# Shaping a nanobody against ribosomal protein uS8

The starting design is a 124-residue nanobody that finds no reliable modelled position on its target, the bacterial small ribosomal subunit protein uS8. Every structure and binding effect here is computed, with nothing measured.

Target sequence: MSLQDPIADMLTRIRNGGRAEMSQVMIRSSKSCQGVAEVLKDEGYIEDYDVIDDGKQGLIRIKLRYTLAGDPVITELQRVSKPGCRIYRGADELPEVLGGLGVSIISTSKGIMSDKNCRKDNVGGEVICTVS

Starting nanobody: QVQLVESGGGSVQAGGSLRLSCAASGSISSIIIMAWFRQAPGKGREGVAVIYVGKYYADAVKGRFTISQDNAKNTLYLQMNSLKPEDTAMYYCAAAKKVKGIFRGKLDDLFDYWGQGTQVTVSS

The two are predicted to dock like this:
Amino acid sequence: MSLQDPIADMLTRIRNGGRAEMSQVMIRSSKSCQGVAEVLKDEGYIEDYDVIDDGKQGLIRIKLRYTLAGDPVITELQRVSKPGCRIYRGADELPEVLGGLGVSIISTSKGIMSDKNCRKDNVGGEVICTVS
Amino acid sequence: QVQLVESGGGSVQAGGSLRLSCAASGSISSIIIMAWFRQAPGKGREGVAVIYVGKYYADAVKGRFTISQDNAKNTLYLQMNSLKPEDTAMYYCAAAKKVKGIFRGKLDDLFDYWGQGTQVTVSS
């Protein structure tokens, strides 16, 4: 629980949930965390997510995805931009994870997007995290 | 440790199809990325298709080639349709056990294990 960096908290809960072989994890809802979850779902790193009304701020329920062998699909999940050290990149400077096999998640004027969609739309932004 | 053996190559007329297979054996339980690469005469080795979290294709083969795998048989496939003379190359199966974070290396640097290759020749 940290109001200073809700995205870092989200990423930590996802990593810890995968290591503990949990079927799902609960994340405090916010627009930015929902955007990250949407990219993770679209890129296949999580099975699904939904938003649950808990009578307060709301929760994001993330259904974690595992290989047939039982290992987490997400092998690396790394925060890049931090409150004290923001990292911005133009569309042509976005990090390419694993030679294009992984994903950078970017906060842009058009919303939270994958690096692939950023390059397609020729838009840059704040590099939130990398996933592989 | 890990052995990769390709098969299914051969000669075919332009517009034809071939299906490549790559049988994986040995210490394969921790393999998480598999791929097909190709090398045409006088050119560098290039990635063709990768299977990881999703399936990824070189622009030159999108819509014509399909990568797939059968985990029960530990076999990787490449279905190649609408073949063109420029698809002529030695095709290699590759595999990797670990995933590294951000880096700027070539795609083939991610792969630890390589097969011997199978020749595909497409005549006009």
């Amino acid at each position: 629980m940290s109001l200073q960096d809700p995205i870092a908290d989200m990423l930590t809960r996802i990593r810890n949930g995968g290591r503990a072989e949990m079927s799902q994890v609960m994340i405090r809802s916010s627009k930015s965390c929902q955007g990250v979850a949407e990219v993770l779902k679209d890129e296949g790193y999580i099975e699904d997510y939904d938003v649950i009304d808990d009578g307060k701020q709301g929760l994001i329920r993330i259904k974690l995805r595992y290989t047939l062998a039982g290992d987490p699909v997400i092998t690396e999940l790394q925060r890049v931009s931090k409150p004290g050290c923001r990292i911005y990149r133009g569309a042509d400077e976005l990090p390419e994870v694993l030679g294009g096999l992984g994903v950078s998640i970017i906060s842009t004027s058009k919303g939270i997007m994958s690096d692939k969609n950023c390059r397609k739309d020729n838009v840059g932004g704040e590099v939130i995290c990398t996933v592989s | 440790q890990v052995q990769l053996v390709e098969s299914g190559g051969g000669s075919v007329q332009a517009g034809g199809s071939l299906r490549l297979s790559c049988a994986a054996s040995g210490s394969i339980s921790s393999i998480i990325i598999m791929a097909w690469f190709r090398q045409a005469p006088g050119k560098g080795r290039e990635g063709v298709a990768v299977i990881y979290v999703g399936k990824y294709y070189a622009d030159a083969v999108k819509g014509r080639f399909t990568i797939s795998q059968d985990n029960a048989k530990n076999t990787l496939y490449l279905q190649m349709n609408s073949l063109k003379p420029e698809d002529t190359a030695m095709y290699y199966c590759a595999a990797a056990k670990k995933v590294k974070g951000i880096f700027r290396g070539k795609l083939d640097d991610l792969f630890d294990y390589w097969g011997q290759g199978t020749q595909v020749t497409v005549s006009s």

Residues are numbered sequentially along each chain, not by an antibody scheme. Mutations are always in the binder.

1. What happens with isoleucine in place of Gly54 and asparagine in place of Tyr56, two CDR2 residues with no dependable contacts so far? Predicted affinity rises, and this variant becomes the running best. Ile54 grazes the target's Glu43 and Gly44, and Asn56 its Leu101 and Lys116. Such light contacts explain little, and neither mutation can be credited alone.

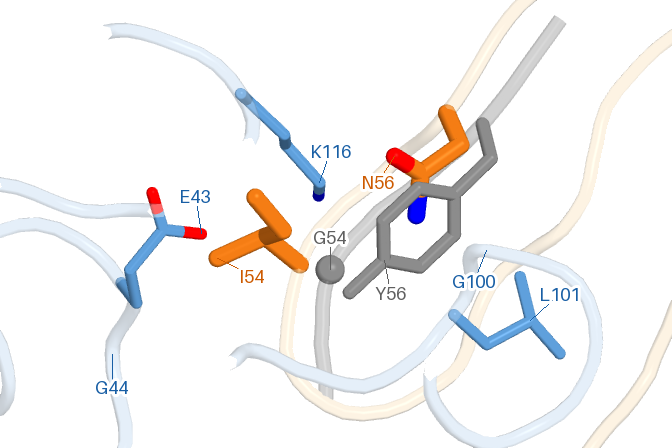
Asparagine in place of Tyr56 and isoleucine in place of Gly54 near target Glu43, Gly44, Leu101 and Lys116, with old side chains gray, new ones orange and target residues blue. Throughout, dashed lines are the polar contacts of just the one model drawn; the description keeps to bonds found in a majority of the models.

2. Val53 in CDR2 rests against the target's Gly44, Tyr45 and Val73, and its backbone hydrogen-bonds to Arg65. How does alanine fare in its place? The variant ranks far worse and has no reliable pose. Alanine retains the backbone groups, so the missing methyls probably matter for filling this hydrophobic site.

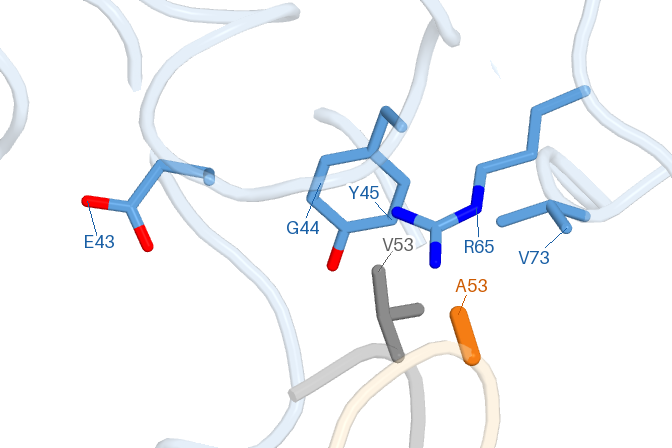
Alanine in place of Val53, by target Gly44, Tyr45, Arg65 and Val73.

3. Suppose alanine in place of Val53 comes with two CDR3 mutations, glutamate in place of Lys98 and tyrosine in place of Gly101. Lys98 lies against the target's Thr75, and the Gly101 backbone hydrogen-bonds to its Glu76. What follows? Predicted affinity is far lower, again without a settled pose. Ala53 does this by itself, so the CDR3 mutations cannot be judged.

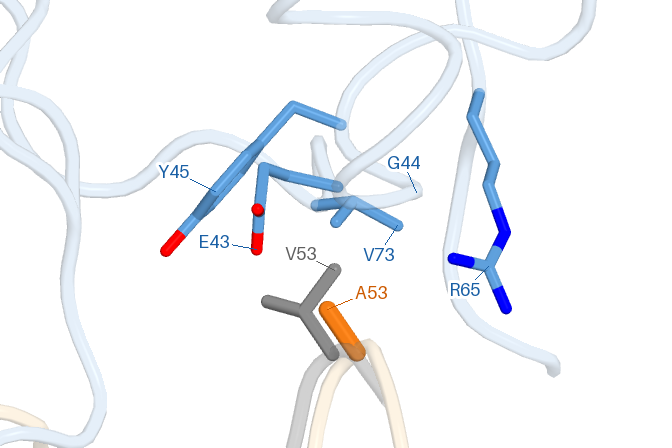
Alanine in place of Val53, overlaid on the earlier design's pose, by target Gly44, Tyr45, Arg65 and Val73.

4. What about tyrosine in place of Phe103, a CDR3 ring that leans on the target's Leu98? Predicted affinity is essentially unchanged, and the running best stays. Tyr103 only brushes the target's Glu96, suggesting that this position has some latitude.

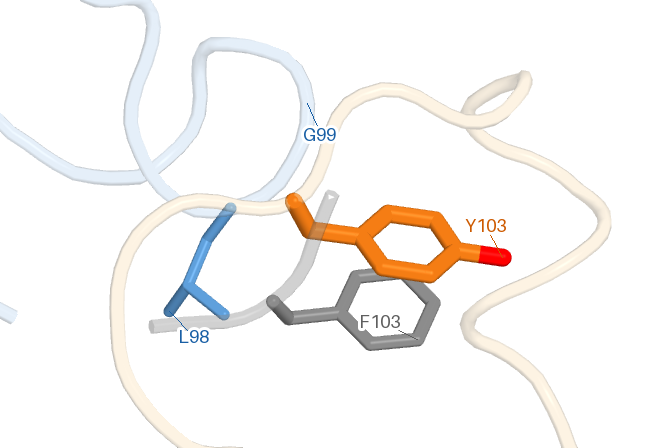
Tyrosine in place of Phe103, near target Leu98 and Gly99.

5. Val99 in CDR3 also touches the target's Leu98. What does proline do in its place? The modelled interaction gets stronger, giving a new running best. Pro99 keeps that contact, while the binder's Lys98 gains a hydrogen bond to target Thr75 and its Leu110 meets target Leu101. Proline restricts the backbone and may hold the loop in a useful shape.

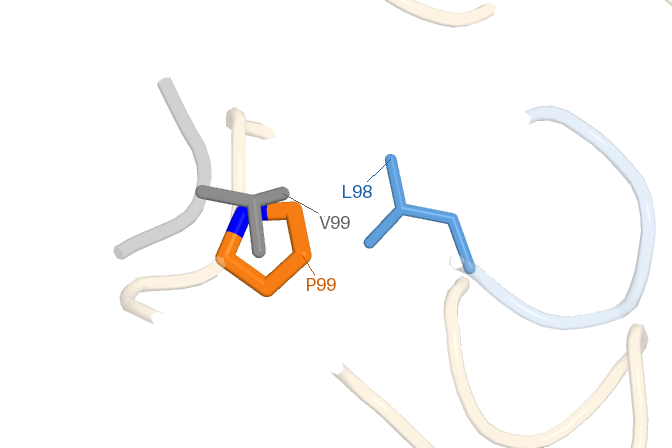
Proline in place of Val99, beside target Leu98.

6. In CDR3, Pro99 contacts the target's Leu98, Leu107 its Leu101, and Leu110 both. What comes of glutamate in place of Pro99, phenylalanine in place of Leu107 and threonine in place of Leu110? This is a far poorer predicted binder, with no dependable placement. Charge, bulk and polarity arrive together at a greasy patch, and any of them could be responsible.

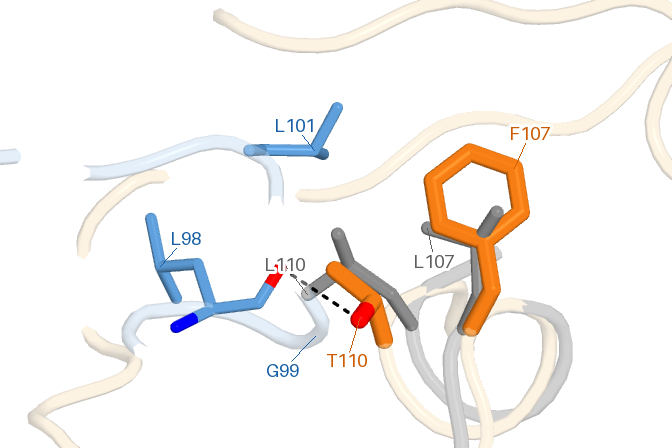
Threonine in place of Leu110 and phenylalanine in place of Leu107, near target Leu98, Gly99 and Leu101.

7. And phenylalanine in place of Leu110 alone, where the binder touches both of those target leucines? Predicted affinity falls sharply, and the pose becomes uncertain. The side chain is still hydrophobic, so shape is the likelier problem: a rigid ring may not fit where branched leucine does.

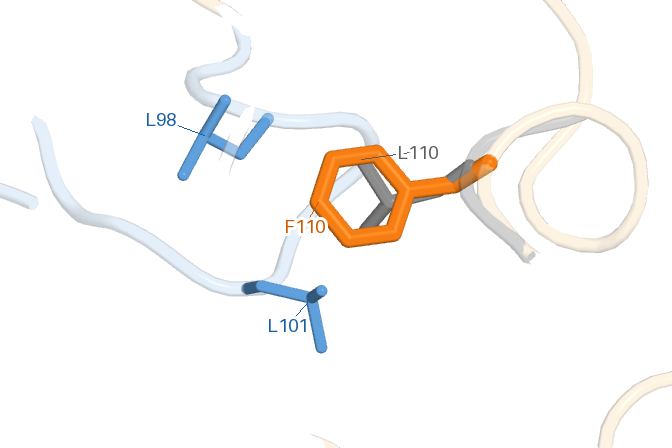
Phenylalanine in place of Leu110, near target Leu98 and Leu101.

8. Ile33 in CDR1 contacts the target's Leu101, while in CDR3 Gly101 skims its Glu76 and Phe103 meets its Leu98. What if we put phenylalanine in place of Ile33, asparagine in place of Gly101 and leucine in place of Phe103? The variant ranks worse. Phe33 reaches both target leucines, Asn101 holds no lasting contact, and Leu103 moves to target Val97. The binder's Ile102 gains contacts with target Val97 and Leu98, including a backbone hydrogen bond to the latter. However, binder Lys98 loses its packing on target Thr75, and Leu110 leaves target Leu101. CDR3 seems to rearrange at a net cost.

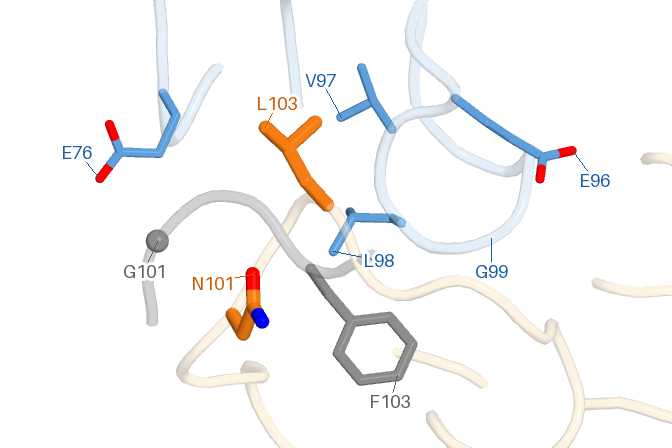
Leucine in place of Phe103 and asparagine in place of Gly101, near target Glu76, Val97 and Leu98.

9. Ile54 in CDR2 makes only glancing contact with the target's Glu43 and Gly44. What is the effect of aspartate in its place? The modelled interaction gets much weaker, and no convincing pose remains. A negative charge beside Glu43 plausibly brings repulsion, so even a light contact can be sensitive to chemistry.

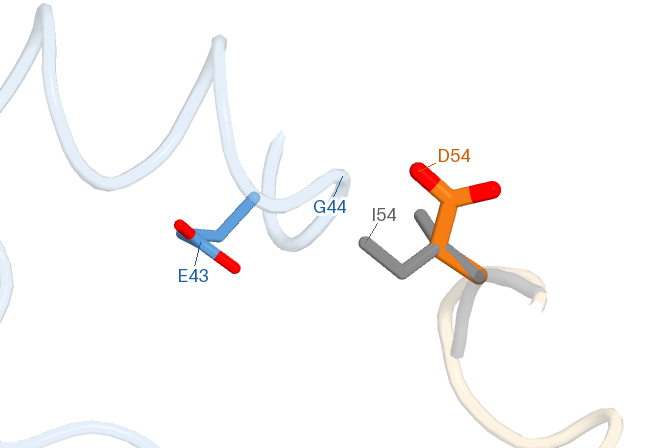
Aspartate in place of Ile54, near target Glu43 and Gly44.

10. Ile32 in CDR1 has no consistent contact with the target. How does arginine in its place compare? It gives a better predicted binder, which takes over as the running best. Arg32 lightly touches the target's Thr67, Pro72, Val73 and Thr75, and the binder's Lys98 gains a hydrogen bond to target Ser132. Arginine's length and polar tip probably reach a surface that isoleucine cannot use.

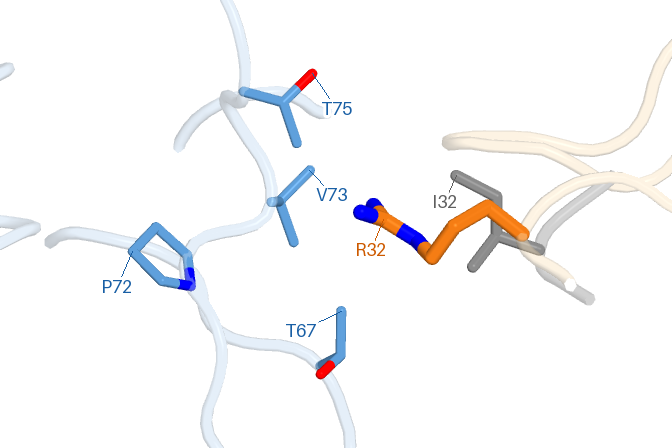
Arginine in place of Ile32, near target Thr67, Pro72, Val73 and Thr75.

11. Val50 in CDR2 and Leu107 in CDR3 both bear on the target's Leu101, and the binder's Gly101 grazes target Glu76. Where do phenylalanine in place of Val50, arginine in place of Gly101 and histidine in place of Leu107 lead? Predicted affinity is lower. Phe50 keeps its contact, Arg101 just brushes target Glu76 and Leu98, and His107 shifts to target Gly99, hydrogen-bonding to its backbone. Binder Pro99 gains target Thr75, but binder Lys98 loses its hydrogen bond to Thr75, its salt bridge with Glu76 and its packing on Leu98. Those losses may outweigh the gains, though no single mutation can be blamed.

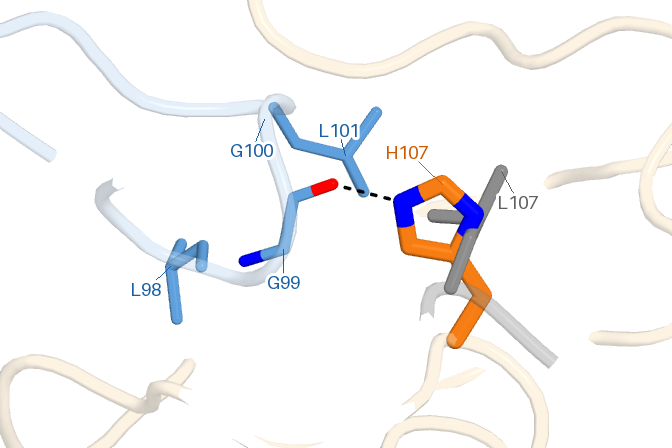
Histidine in place of Leu107, near target Leu98, Gly99, Gly100 and Leu101.

12. The binder's Ile33 and Val50 touch target Leu101. Its Lys98 hydrogen-bonds to target Thr75 and Ser132, lies against Leu98 and pairs with Glu76. What results from phenylalanine in place of Ile33, isoleucine in place of Val50 and tyrosine in place of Lys98? Predicted affinity is higher, and all three are carried forward. Phe33 spans both target leucines and Ile50 stays on Leu101. Tyr98 covers target Thr75, Glu76, Leu98 and Ser132, keeping the hydrogen bond to Ser132. Binder Arg32 gains one to Thr75, while Leu110 loses target Leu98. Broader packing may more than repay the lost salt bridge, but the credit belongs to the set, especially as Phe33 also appears in the poorer eighth variant.

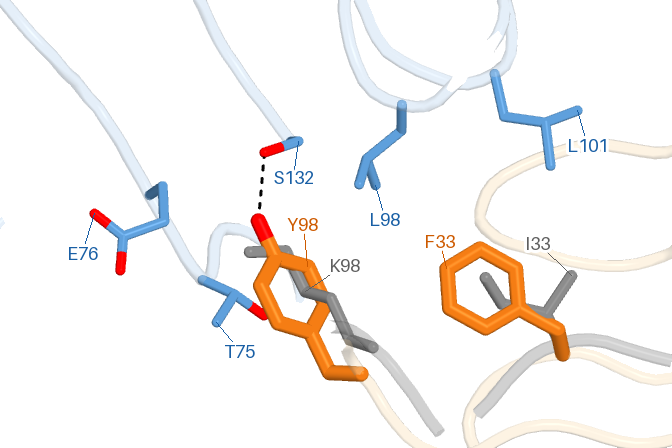
Tyrosine in place of Lys98 and phenylalanine in place of Ile33, by target Thr75, Glu76, Leu98, Leu101 and Ser132.

13. Arg32 now hydrogen-bonds to the target's Thr75 and the backbone of its Val73, while Asn56 sits lightly by its Leu101 and Lys116. What about serine in place of Arg32 with arginine in place of Asn56? Predicted affinity falls steeply and the pose moves. Ser32 holds no contact, and Arg56 forms a salt bridge with target Glu43 but approaches the positive Lys116. Binder Ile54 and Leu110 gain packing, whereas Phe33 loses target Leu98, Tyr98 loses Glu76, and framework Asn71 loses Leu68. Lost hydrogen bonds and repulsion could both contribute.

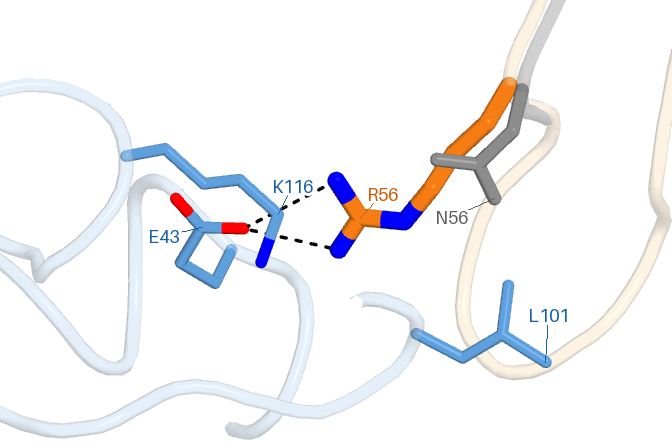
Arginine in place of Asn56, near target Glu43, Leu101 and Lys116.

14. What does glycine do in place of Tyr98, the CDR3 ring spread over the target's Thr75, Glu76, Leu98 and Ser132? The variant is a much poorer predicted binder. Gly98 makes no stable contact, and a new hydrogen bond from binder Arg32 to the backbone of target Pro72 does not compensate. The lost side chain is the likely cause, perhaps along with a looser loop.

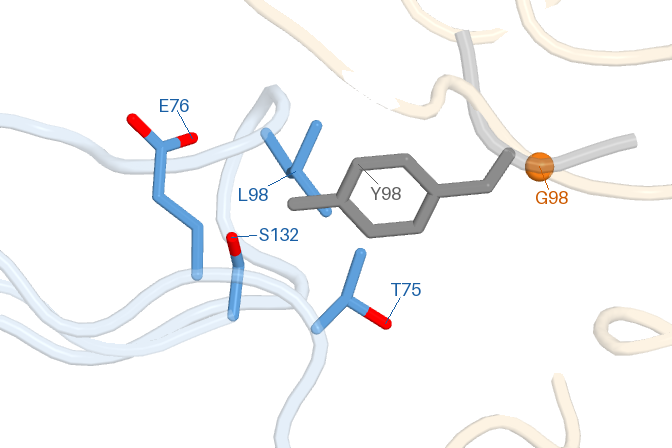
Glycine in place of Tyr98, near target Thr75, Glu76, Leu98 and Ser132.

15. Arg32 bonds to the target's Val73 and Thr75, Val53 nestles against its Gly44, Tyr45 and Val73, and Ala58 in CDR2 has no regular contact. How do leucine in place of Arg32, leucine in place of Val53 and methionine in place of Ala58 fare? They rank far worse, leaving no trustworthy pose. Leu32 cannot make arginine's side-chain hydrogen bonds and Leu53 may crowd its site, but the effects cannot be separated.

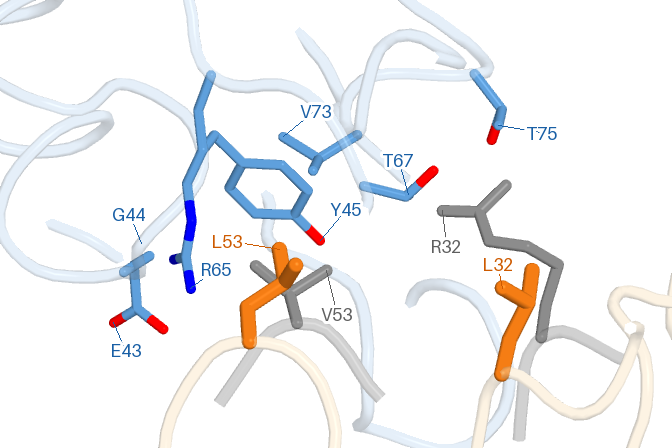
Leucine in place of both Val53 and Arg32, near target Gly44, Tyr45, Arg65, Val73 and Thr75.

The best design overall is the twelfth variant, a far better predicted binder than the start, with a confidently modelled interface. It carries the new residues Arg32, Phe33, Ile50, Ile54, Asn56, Tyr98 and Pro99.

Final nanobody: QVQLVESGGGSVQAGGSLRLSCAASGSISSIRFMAWFRQAPGKGREGVAIIYVIKNYADAVKGRFTISQDNAKNTLYLQMNSLKPEDTAMYYCAAAKYPKGIFRGKLDDLFDYWGQGTQVTVSS

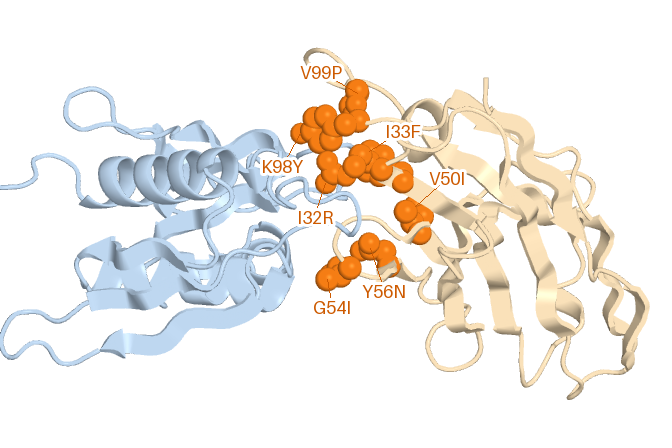
The whole final complex, with the target pale blue, the binder pale orange and side chains that differ from the start as orange spheres.

So what does this target want? The predictions favor hydrophobic cover over its Leu98 and Leu101, supplied by the binder's Phe33, Ile50, Tyr52, Pro99, Phe103 and Leu107, with tyrosine tolerated at 103. They favor valine at binder position 53, against target Gly44, Tyr45 and Val73 with a backbone hydrogen bond to Arg65. Around target Thr75, they favor a long hydrogen-bond donor at binder position 32 and a substantial side chain at 98 that can both pack and bond to Ser132. Framework Asn71 adds a contact with target Leu68.

The predictions disfavor trimming binder position 53 to alanine or 98 to glycine, placing an acid at 54 beside target Glu43, and putting phenylalanine at 110. Less certainly, since the mutations came in groups, they argue against giving up Arg32, replacing the binder's Gly101 or Leu107, and bringing a positive charge near the target's Lys116.